Fitting a helical minibinder to a bacterial polyketide cyclase

The binding site on this bacterial polyketide cyclase poses a problem of mixed chemistry. Aliphatic and aromatic side chains lie close to charged ones and to backbone groups available for hydrogen bonding. A binder has to cover nonpolar surface while compensating any polar group that it takes away from water.

The target sequence is: MAPHRSSTLAVTIDRPWQEVYDFAAEPANMVQWAAGLGNGFDGTGLEWIARDPGGNPIRITFTARNPFGVLDHDVHVDGRVVHVALRVMPNGDGAEVTFLLLQENGMTEEEYQRDAAAVRKDLETLKALLEKAA

The starting binder, with 68 residues and two helices, is: DEDEEEVDEMLRRRRRQMRRMMERYDRRRGSGGEDAAAAARELLREIRDFLIFLMAVAAFRELKRRRQ

Backbone model:
């Protein structure tokens, strides 16, 4: 299969990069706010299983804490998977958060652009909240 | 605090959106073929977006907690 078209989306956050990573790298911090989505964590803290209204499982596998700024995770639904390529790295005294978006199978140009816009909005929200809390 | 209330409201709106997308997926998954596949891809993207948003909320809450 040929490589998909890709876009690298990023925001610069005026906060120490390790602080950004430390808060984002703990799945329990995220999933405690996901009430209504599912049943919560397994015993390892890296696998989260939610269920849709029909009882079908949605599985999320998080990357273990690491020194490289990797926040990647996989979401599984009905035997399909999307990989979320999310990273935090130093940028001077601040942080650069990057997300790699791929135009995968069956995604139209309109869907791809809409998806890019949605991710950009979420990254800007992350920036705004972290800088506001400081 | 006003910032915390704003984040709570954002979280409530995104939870409602997530529930609506889950229900939409559930209705479409039984249709079979390409429509079911498209619905699954839409849900996967919505969950990804929701997780990125939850990361933002978690980071905000933890920073506020440490300052108080």
């Amino acid at each position: 299969m040929a490589p998909h078209r890709s876009s690298t989306l990023a925001v610069t956050i005026d906060r120490p990069w390790q602080e950004v990573y430390d808060f984002a790298a703990e799945p329990a911090n995220m999933v405690q706010w996901a009430a209504g989505l599912g049943n919560g964590f397994d015993g390892t803290g890296l696998e989260w299983i939610a269920r849709d209204p029909g009882g079908n499982p949605i599985r999320i596998t998080f990357t273990a804490r690491n020194p490289f700024g990797v926040l990647d995770h996989d979401v599984h639904v009905d035997g399909r998977v999307v990989h979320v390529a999310l990273r935090v790295m130093p940028n001077g005294d601040g942080a650069e958060v990057t997300f790699l978006l791929l135009q995968e199978n069956g995604m139209t140009e309109e869907e791809y652009q809409r998806d890019a816009a949605a991710v950009r909005k979420d990254l800007e929200t992350l920036k705004a909240l972290l800088e506001k809390a400081a | 605090d006003e910032d915390e209330e704003e984040v709570d409201e954002m979280l409530r709106r995104r939870r409602r959106q997530m529930r609506r997308m889950m229900e939409r997926y559930d209705r479409r998954r039984g249709s079979g073929g390409e429509d079911a596949a498209a619905a699954a891809r839409e849900l996967l993207r919505e969950i990804r977006d929701f997780l990125i948003f939850l990361m933002a909320v978690a980071a905000f809450r933890e920073l506020k907690r440490r300052r108080q």

All structures and binding effects described here are computed predictions, not experimental measurements. Each design is made from the best one so far, called the reference, and compared with it. Residues belong to the binder unless identified as the target's.

Following the introduction of tryptophan in place of Val7 and lysine in place of Arg45, the target is predicted to be bound far worse than by the starting binder. Val7, in the first helix, rests on target Leu129, and Arg45, in the second, lies against target Met107 and Asp115. The mutant cannot be placed reliably on the target, so the cause remains open. Both mutations are dropped.

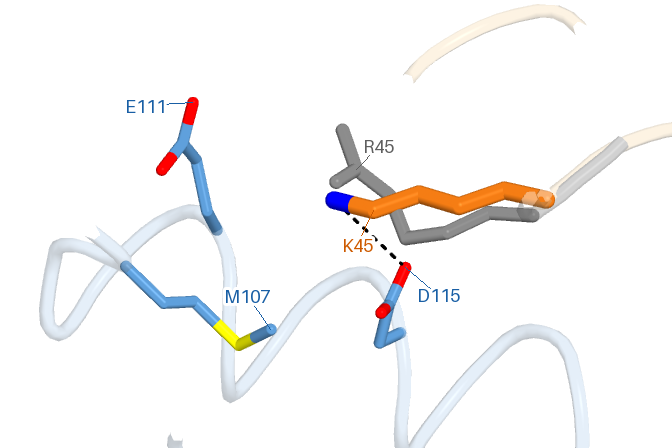
Lysine in place of Arg45 near target Met107, Glu111 and Asp115, with the old side chain gray, the new one orange and target residues blue. Throughout, dashed lines are the polar contacts of just the one model drawn; a bond that most other predictions lack is treated as absent in the text.

In comparison to the reference, the binder carrying lysine in place of Arg15, isoleucine in place of Ala40, asparagine in place of Arg41 and tyrosine in place of Arg66 shows a predicted loss of affinity. Ile40 and Asn41 add contacts around target Arg80, and Tyr66 stays on target Phe23. Lys15 keeps the hydrogen bond to the backbone of target Trp33 but leaves Ala35, while Met22 leaves target Leu37. These losses may outweigh the gains.

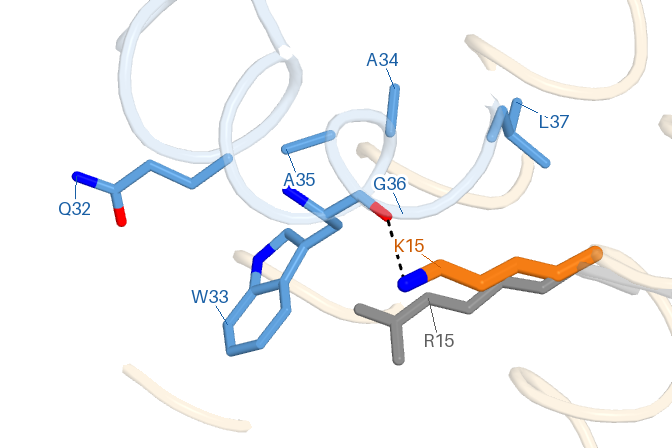
Lysine in place of Arg15, beside target Gln32 through Leu37.

With proline in place of Asp26, lysine in place of Leu51, tyrosine in place of Phe53 and phenylalanine in place of Leu54, predicted binding falls sharply. No dependable bound arrangement emerges. Proline tends to break helices, and lysine brings charge to where Leu51 meets the target's nonpolar Ile60. Either could be harmful, though neither is tested alone.

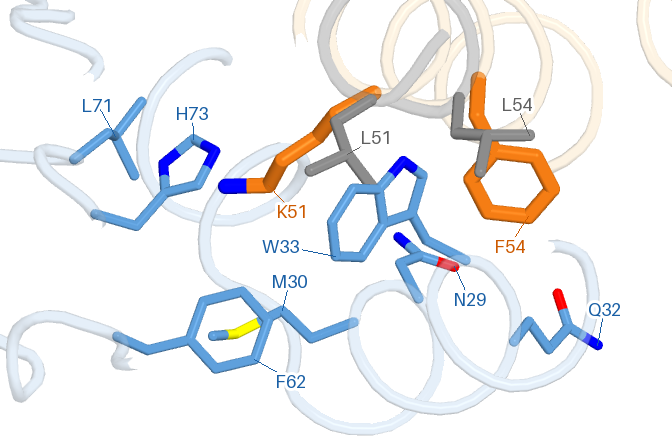
Lysine in place of Leu51 and phenylalanine in place of Leu54, with target Met30, Trp33 and Phe62.

After leucine is put in place of Arg15 and tryptophan in place of Phe53, the target is expected to be bound worse. Trp53 still meets target Thr125, but Leu15, now against target Leu37, has no side-chain donor for the backbone of target Trp33. Leu54 and Val57 also lose packing on target Ala34 and Trp33, suggesting a looser hold on this segment.

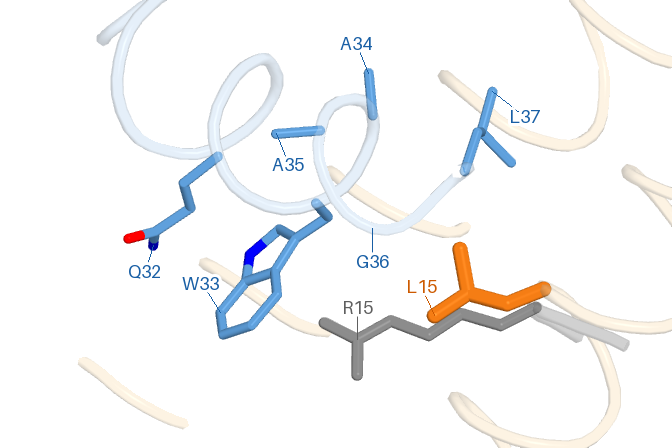
Leucine in place of Arg15, beside target Trp33, Ala35 and Leu37.

Compared with the reference, the binder carrying arginine in place of both Ala40 and Asp49 gains predicted affinity. Asp49 sits near the like charges of target Asp115 and Asp122, whereas Arg49 forms a salt bridge with the latter and touches target Ala118. Turning repulsion into attraction is a plausible explanation. Arg40 may also help by reaching target Val77, despite the target's positive Arg80 nearby. This design becomes the reference.

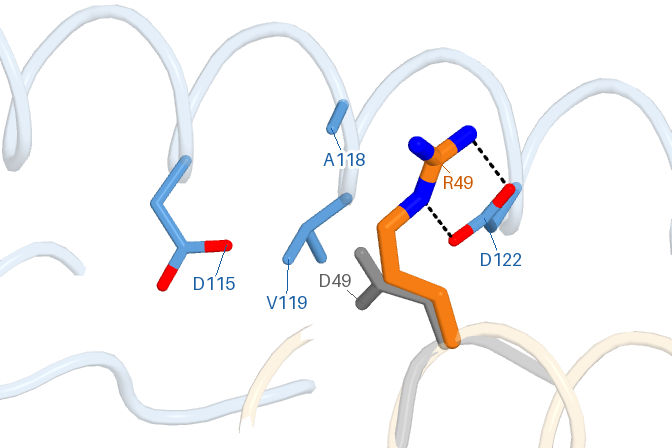
Arginine in place of Asp49, with target Asp115, Ala118 and Asp122.

With isoleucine in place of Arg14, tyrosine in place of both Phe50 and Leu54, and threonine in place of Arg66, modelled binding drops steeply. Position 14 loses its salt bridge to target Asp122, and position 66 its contact with target Phe23. Both tyrosines make hydrogen bonds, but Arg15 loses its own to the backbone of target Trp33 and Ala35, perhaps because the new rings crowd that segment.

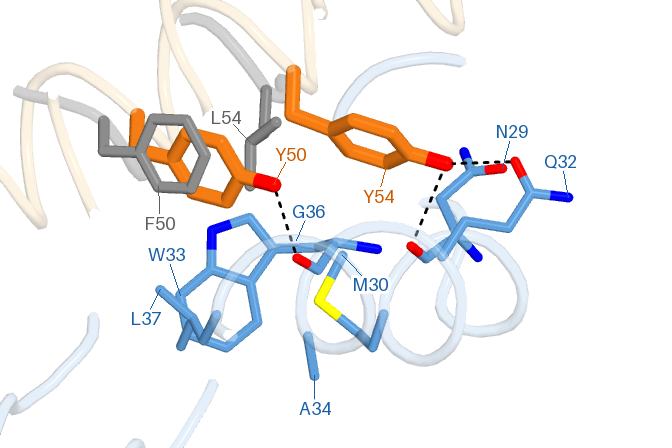
Tyrosine in place of Phe50 and Leu54, with target Gln32, Trp33 and Ala34.

Following mutation to lysine in place of Arg15 and phenylalanine in place of Leu54, the target is predicted to be bound worse. Lys15 touches target Gly36 but makes neither of arginine's backbone hydrogen bonds. Phe54 keeps target Met30 and Trp33 while trading Ala34 for Asn29 and Gln32. Leucine may fit better here, although the lost hydrogen bonds could also account for the result.

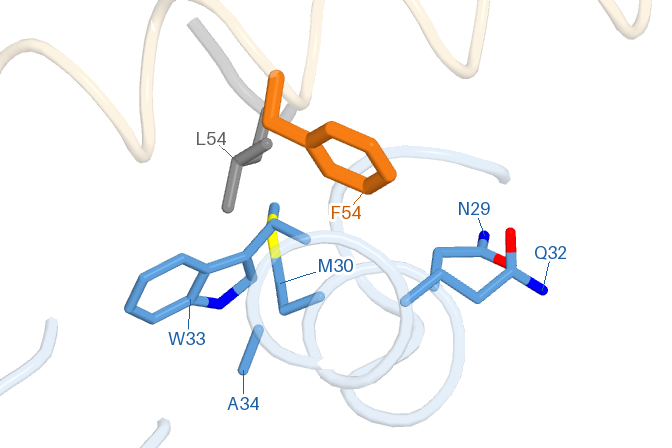
Phenylalanine in place of Leu54, with target Asn29, Met30 and Trp33.

Relative to the reference, the binder with leucine in place of Arg41 and phenylalanine in place of Arg61 shows a computed gain in affinity. Leu41 gives up a hydrogen bond to the backbone of target Gly106 and only grazes Arg80, while nearby Leu44 gains packing on target His76 and Arg80. Phe61 lies on target Trp33, as arginine does. The benefit could come from either end of the helix, and both mutations are carried forward.

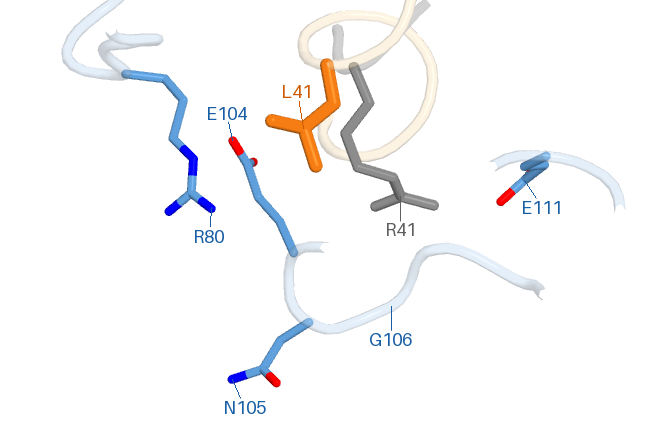
Leucine in place of Arg41, with target Arg80, Glu104 and Gly106.

With arginine in place of Leu54 and isoleucine in place of Ala56, predicted binding falls greatly. Arg54 leaves target Trp33 and Ala34 to reach Phe62 and the backbone of Ala24. Ile56 spreads beyond target Leu126 onto Asp122, Thr125 and Leu129. The binder shifts, and Glu6 loses its salt bridge to target Lys132, suggesting that the added bulk or charge is poorly accommodated.

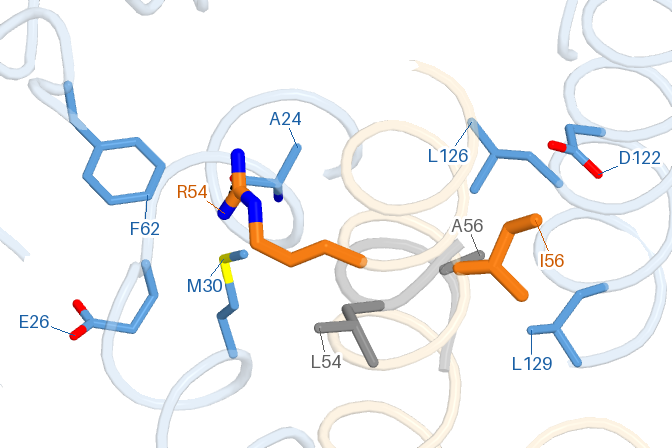
Arginine in place of Leu54 and isoleucine in place of Ala56, with target Ala24, Met30 and Leu126.

Once aspartate stands in place of Met55 and valine in place of Phe61, the target is expected to be bound far worse. Asp55 keeps target Ala24 but loses Leu86, and Val61 still touches target Trp33. Removing water from a carboxylate in nonpolar surroundings is costly, which makes aspartate the likelier cause.

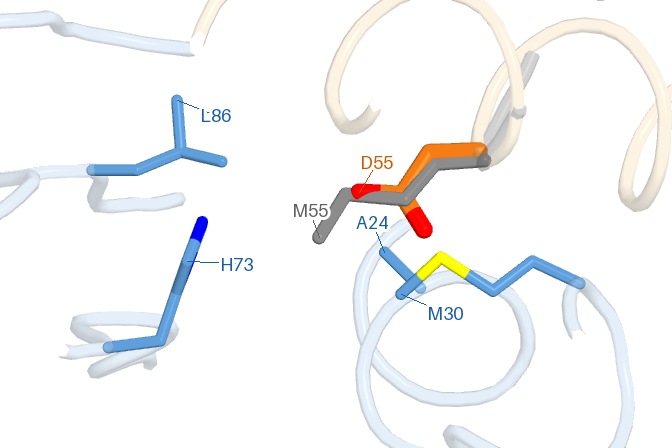
Aspartate in place of Met55, with target Ala24, Met30 and Leu86.

In comparison to the reference, the binder carrying asparagine in place of Met55 and tyrosine in place of Phe60 shows essentially no change in predicted affinity. Tyr60 preserves the contacts with target Leu129, Lys132 and Ala133. Asn55 touches target Ala24 and Met30 but, like aspartate, misses Leu86, so charge may matter more here than length. Neither mutation is kept.

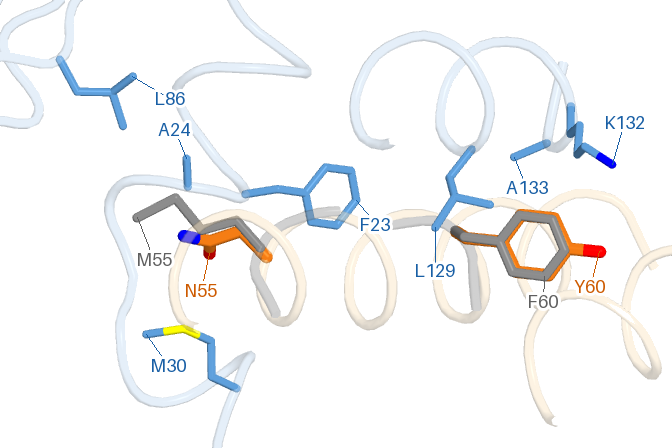
Asparagine in place of Met55 and tyrosine in place of Phe60, with target Ala24, Met30 and Leu129.

With leucine in place of Arg45 and glutamine in place of Arg67, modelled binding rises. Leu45 retains target Met107 and adds Val82, both natural partners for a hydrocarbon side chain. Gln67 keeps a hydrogen bond to the backbone of target Ala133 but releases Ala134. The new packing may explain the gain, though the mutations are not separated. Both enter the reference.

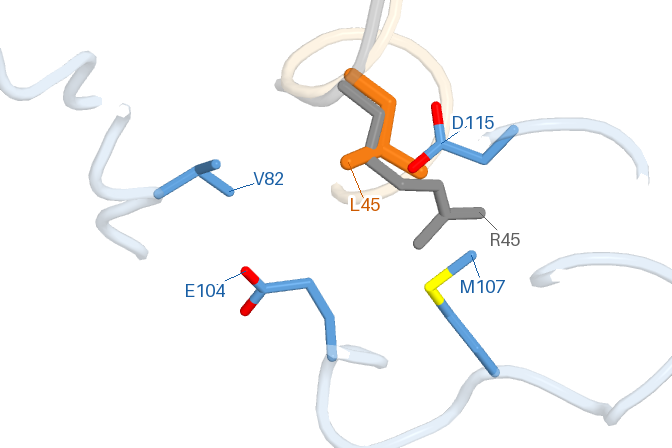
Leucine in place of Arg45, with target Val82 and Met107.

Following the introduction of threonine in place of Met18, glutamine in place of Asp26, methionine in place of Arg49 and tyrosine in place of Leu51, the target is predicted to be bound worse. Thr18 moves from target Gly36 to Leu37, and Gln26 removes a like charge near target Asp52. Met49 reaches target Phe99 but forfeits arginine's salt bridge, by now made with Asp115. Tyr51 leaves target Ile60 for Met30, Phe62 and the backbone of Ala24. Either of these latter changes could be responsible.

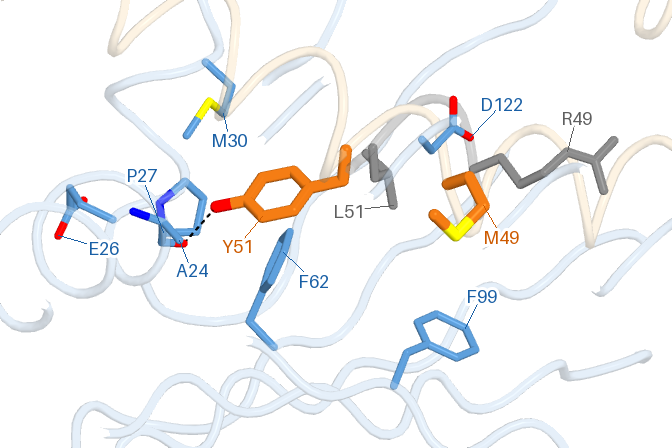
Methionine in place of Arg49 and tyrosine in place of Leu51, with target Met30, Phe62 and Phe99.

Against the reference, the binder carrying methionine in place of Leu45 and leucine in place of Phe60 shows a large computed loss of affinity. Met45 keeps target Val82 but exchanges Met107 for the acidic Glu104 and Asp115. Position 60 and Asp3 both lose packing against target Lys132. These modest changes do not fully explain so large an effect.

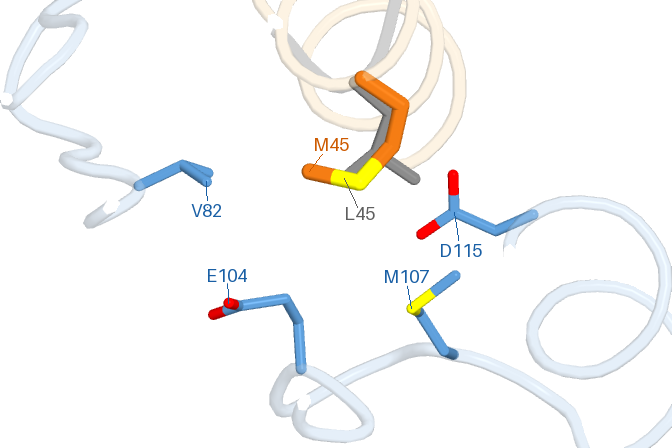
Methionine in place of Leu45, with target Val82, Glu104, Met107 and Asp115.

With alanine in place of Arg16 and isoleucine in place of Ala59, predicted binding stays about level. Position 16 has no lasting contact in either form. Ile59 adds target Val20 to its partners Phe23 and Leu130, but small losses elsewhere may offset this. The reference is unchanged.

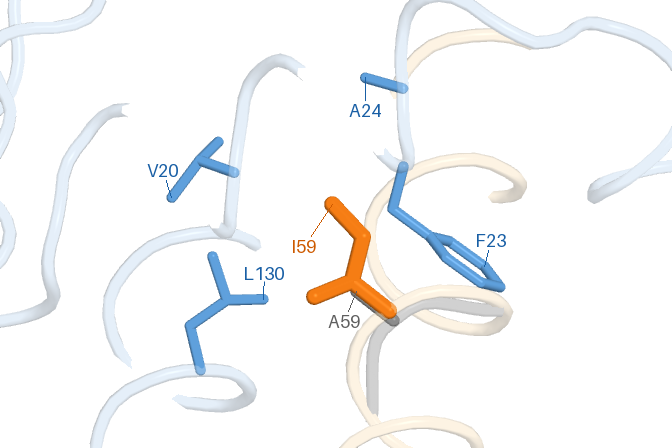
Isoleucine in place of Ala59, with target Val20, Phe23 and Leu130.

After lysine is put in place of Arg15 and valine in place of Ile47, the target is expected to be bound about as well as by the reference. Here Lys15 hydrogen-bonds to the backbone of target Ala35 as well as Trp33, and Val47 still reaches target Ile58 and Val75. Both conservative mutations seem to preserve the original roles, and neither is adopted.

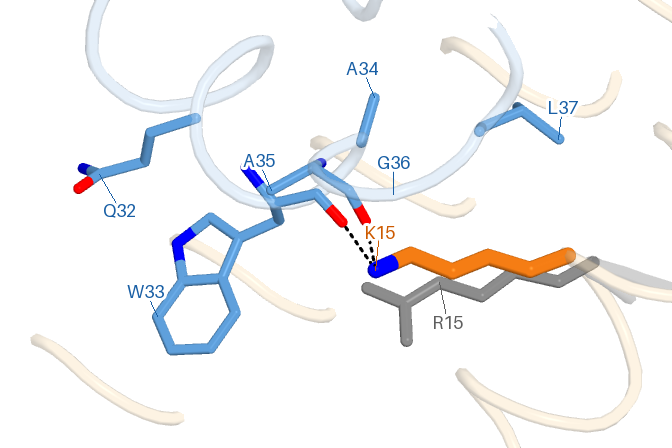
Lysine in place of Arg15, with target Trp33, Ala34 and Ala35.

Compared with the reference, the binder carrying lysine in place of Arg15, arginine in place of Ala38 and isoleucine in place of both Phe53 and Ala59 gains predicted affinity. Ala38 has no regular partner, but Arg38 forms a salt bridge with target Glu111 and a hydrogen bond to the backbone of target Gly106. Ile53 touches target Asp122 as well as Thr125. Lys15 and Ile59 largely repeat their contacts from the neutral designs, which points tentatively to Arg38 or Ile53. All four are carried forward.

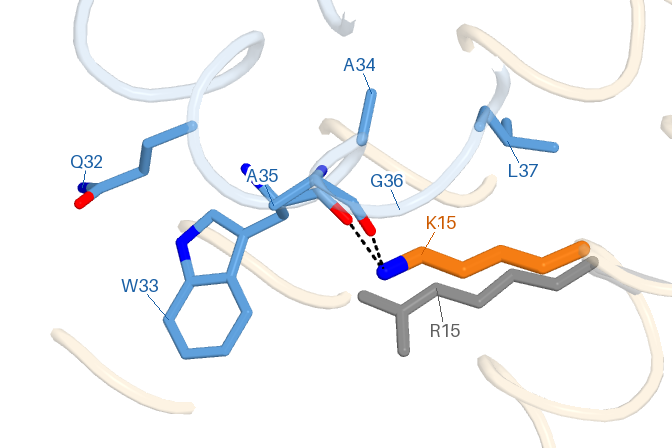
Lysine in place of Arg15, with target Trp33, Ala35 and Leu37.

With lysine in place of Arg14 and asparagine in place of Phe61, modelled binding holds roughly steady. Lys14 only brushes target Asp122, losing the salt bridge, and Asn61 remains against target Trp33. Neither that bridge nor an aromatic ring at position 61 appears essential in this setting, and the reference stands.

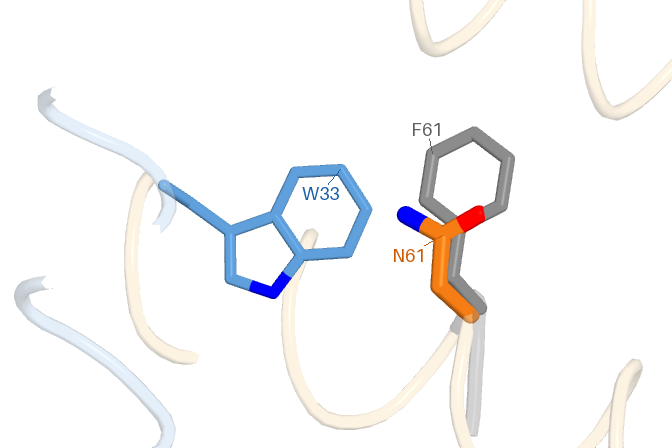
Asparagine in place of Phe61, beside target Trp33.

The best design overall therefore carries Lys15, Arg38, Arg40, Leu41, Leu45, Arg49, Ile53, Ile59, Phe61 and Gln67. It is predicted to bind far better than the starting binder, and its interface is modelled with confidence.

Its sequence is: DEDEEEVDEMLRRRKRQMRRMMERYDRRRGSGGEDAARARLELLLEIRRFLIILMAVAIFFELKRRQQ

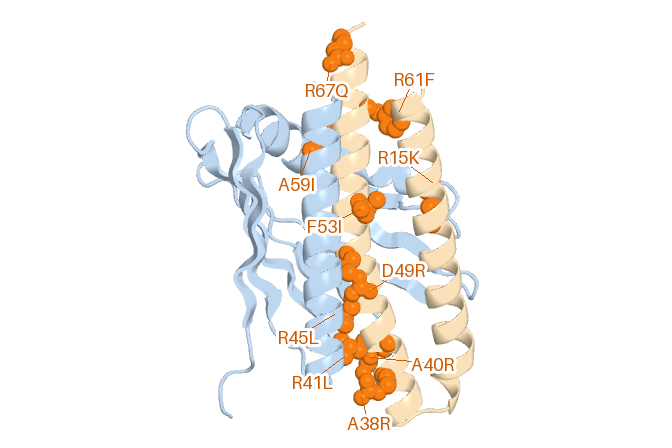
The whole final complex, with the target pale blue, the binder pale orange and side chains that differ from the start as orange spheres.

The predictions favor a binder whose second helix carries the interface on a long nonpolar face. Leu44, Leu45, Ile47, Leu51 and Ile52 meet the target's strands, while Leu54, Met55, Ala56, Ile59 and Phe60 meet its helices. Leucine is preferred at 45, 51 and 54, and an aromatic ring appears to suit 60. Around this face, the predictions favor arginine at 38 and 49, opposite target Glu111 and Asp115, and a hydrogen-bond donor at 15, lysine or arginine, for the backbone around target Trp33.

They argue against charge at 51, 54 and 55, aromatic rings at 51 and 54, added bulk at 56 and proline within a helix. Because every design combines mutations, each of these preferences remains an inference.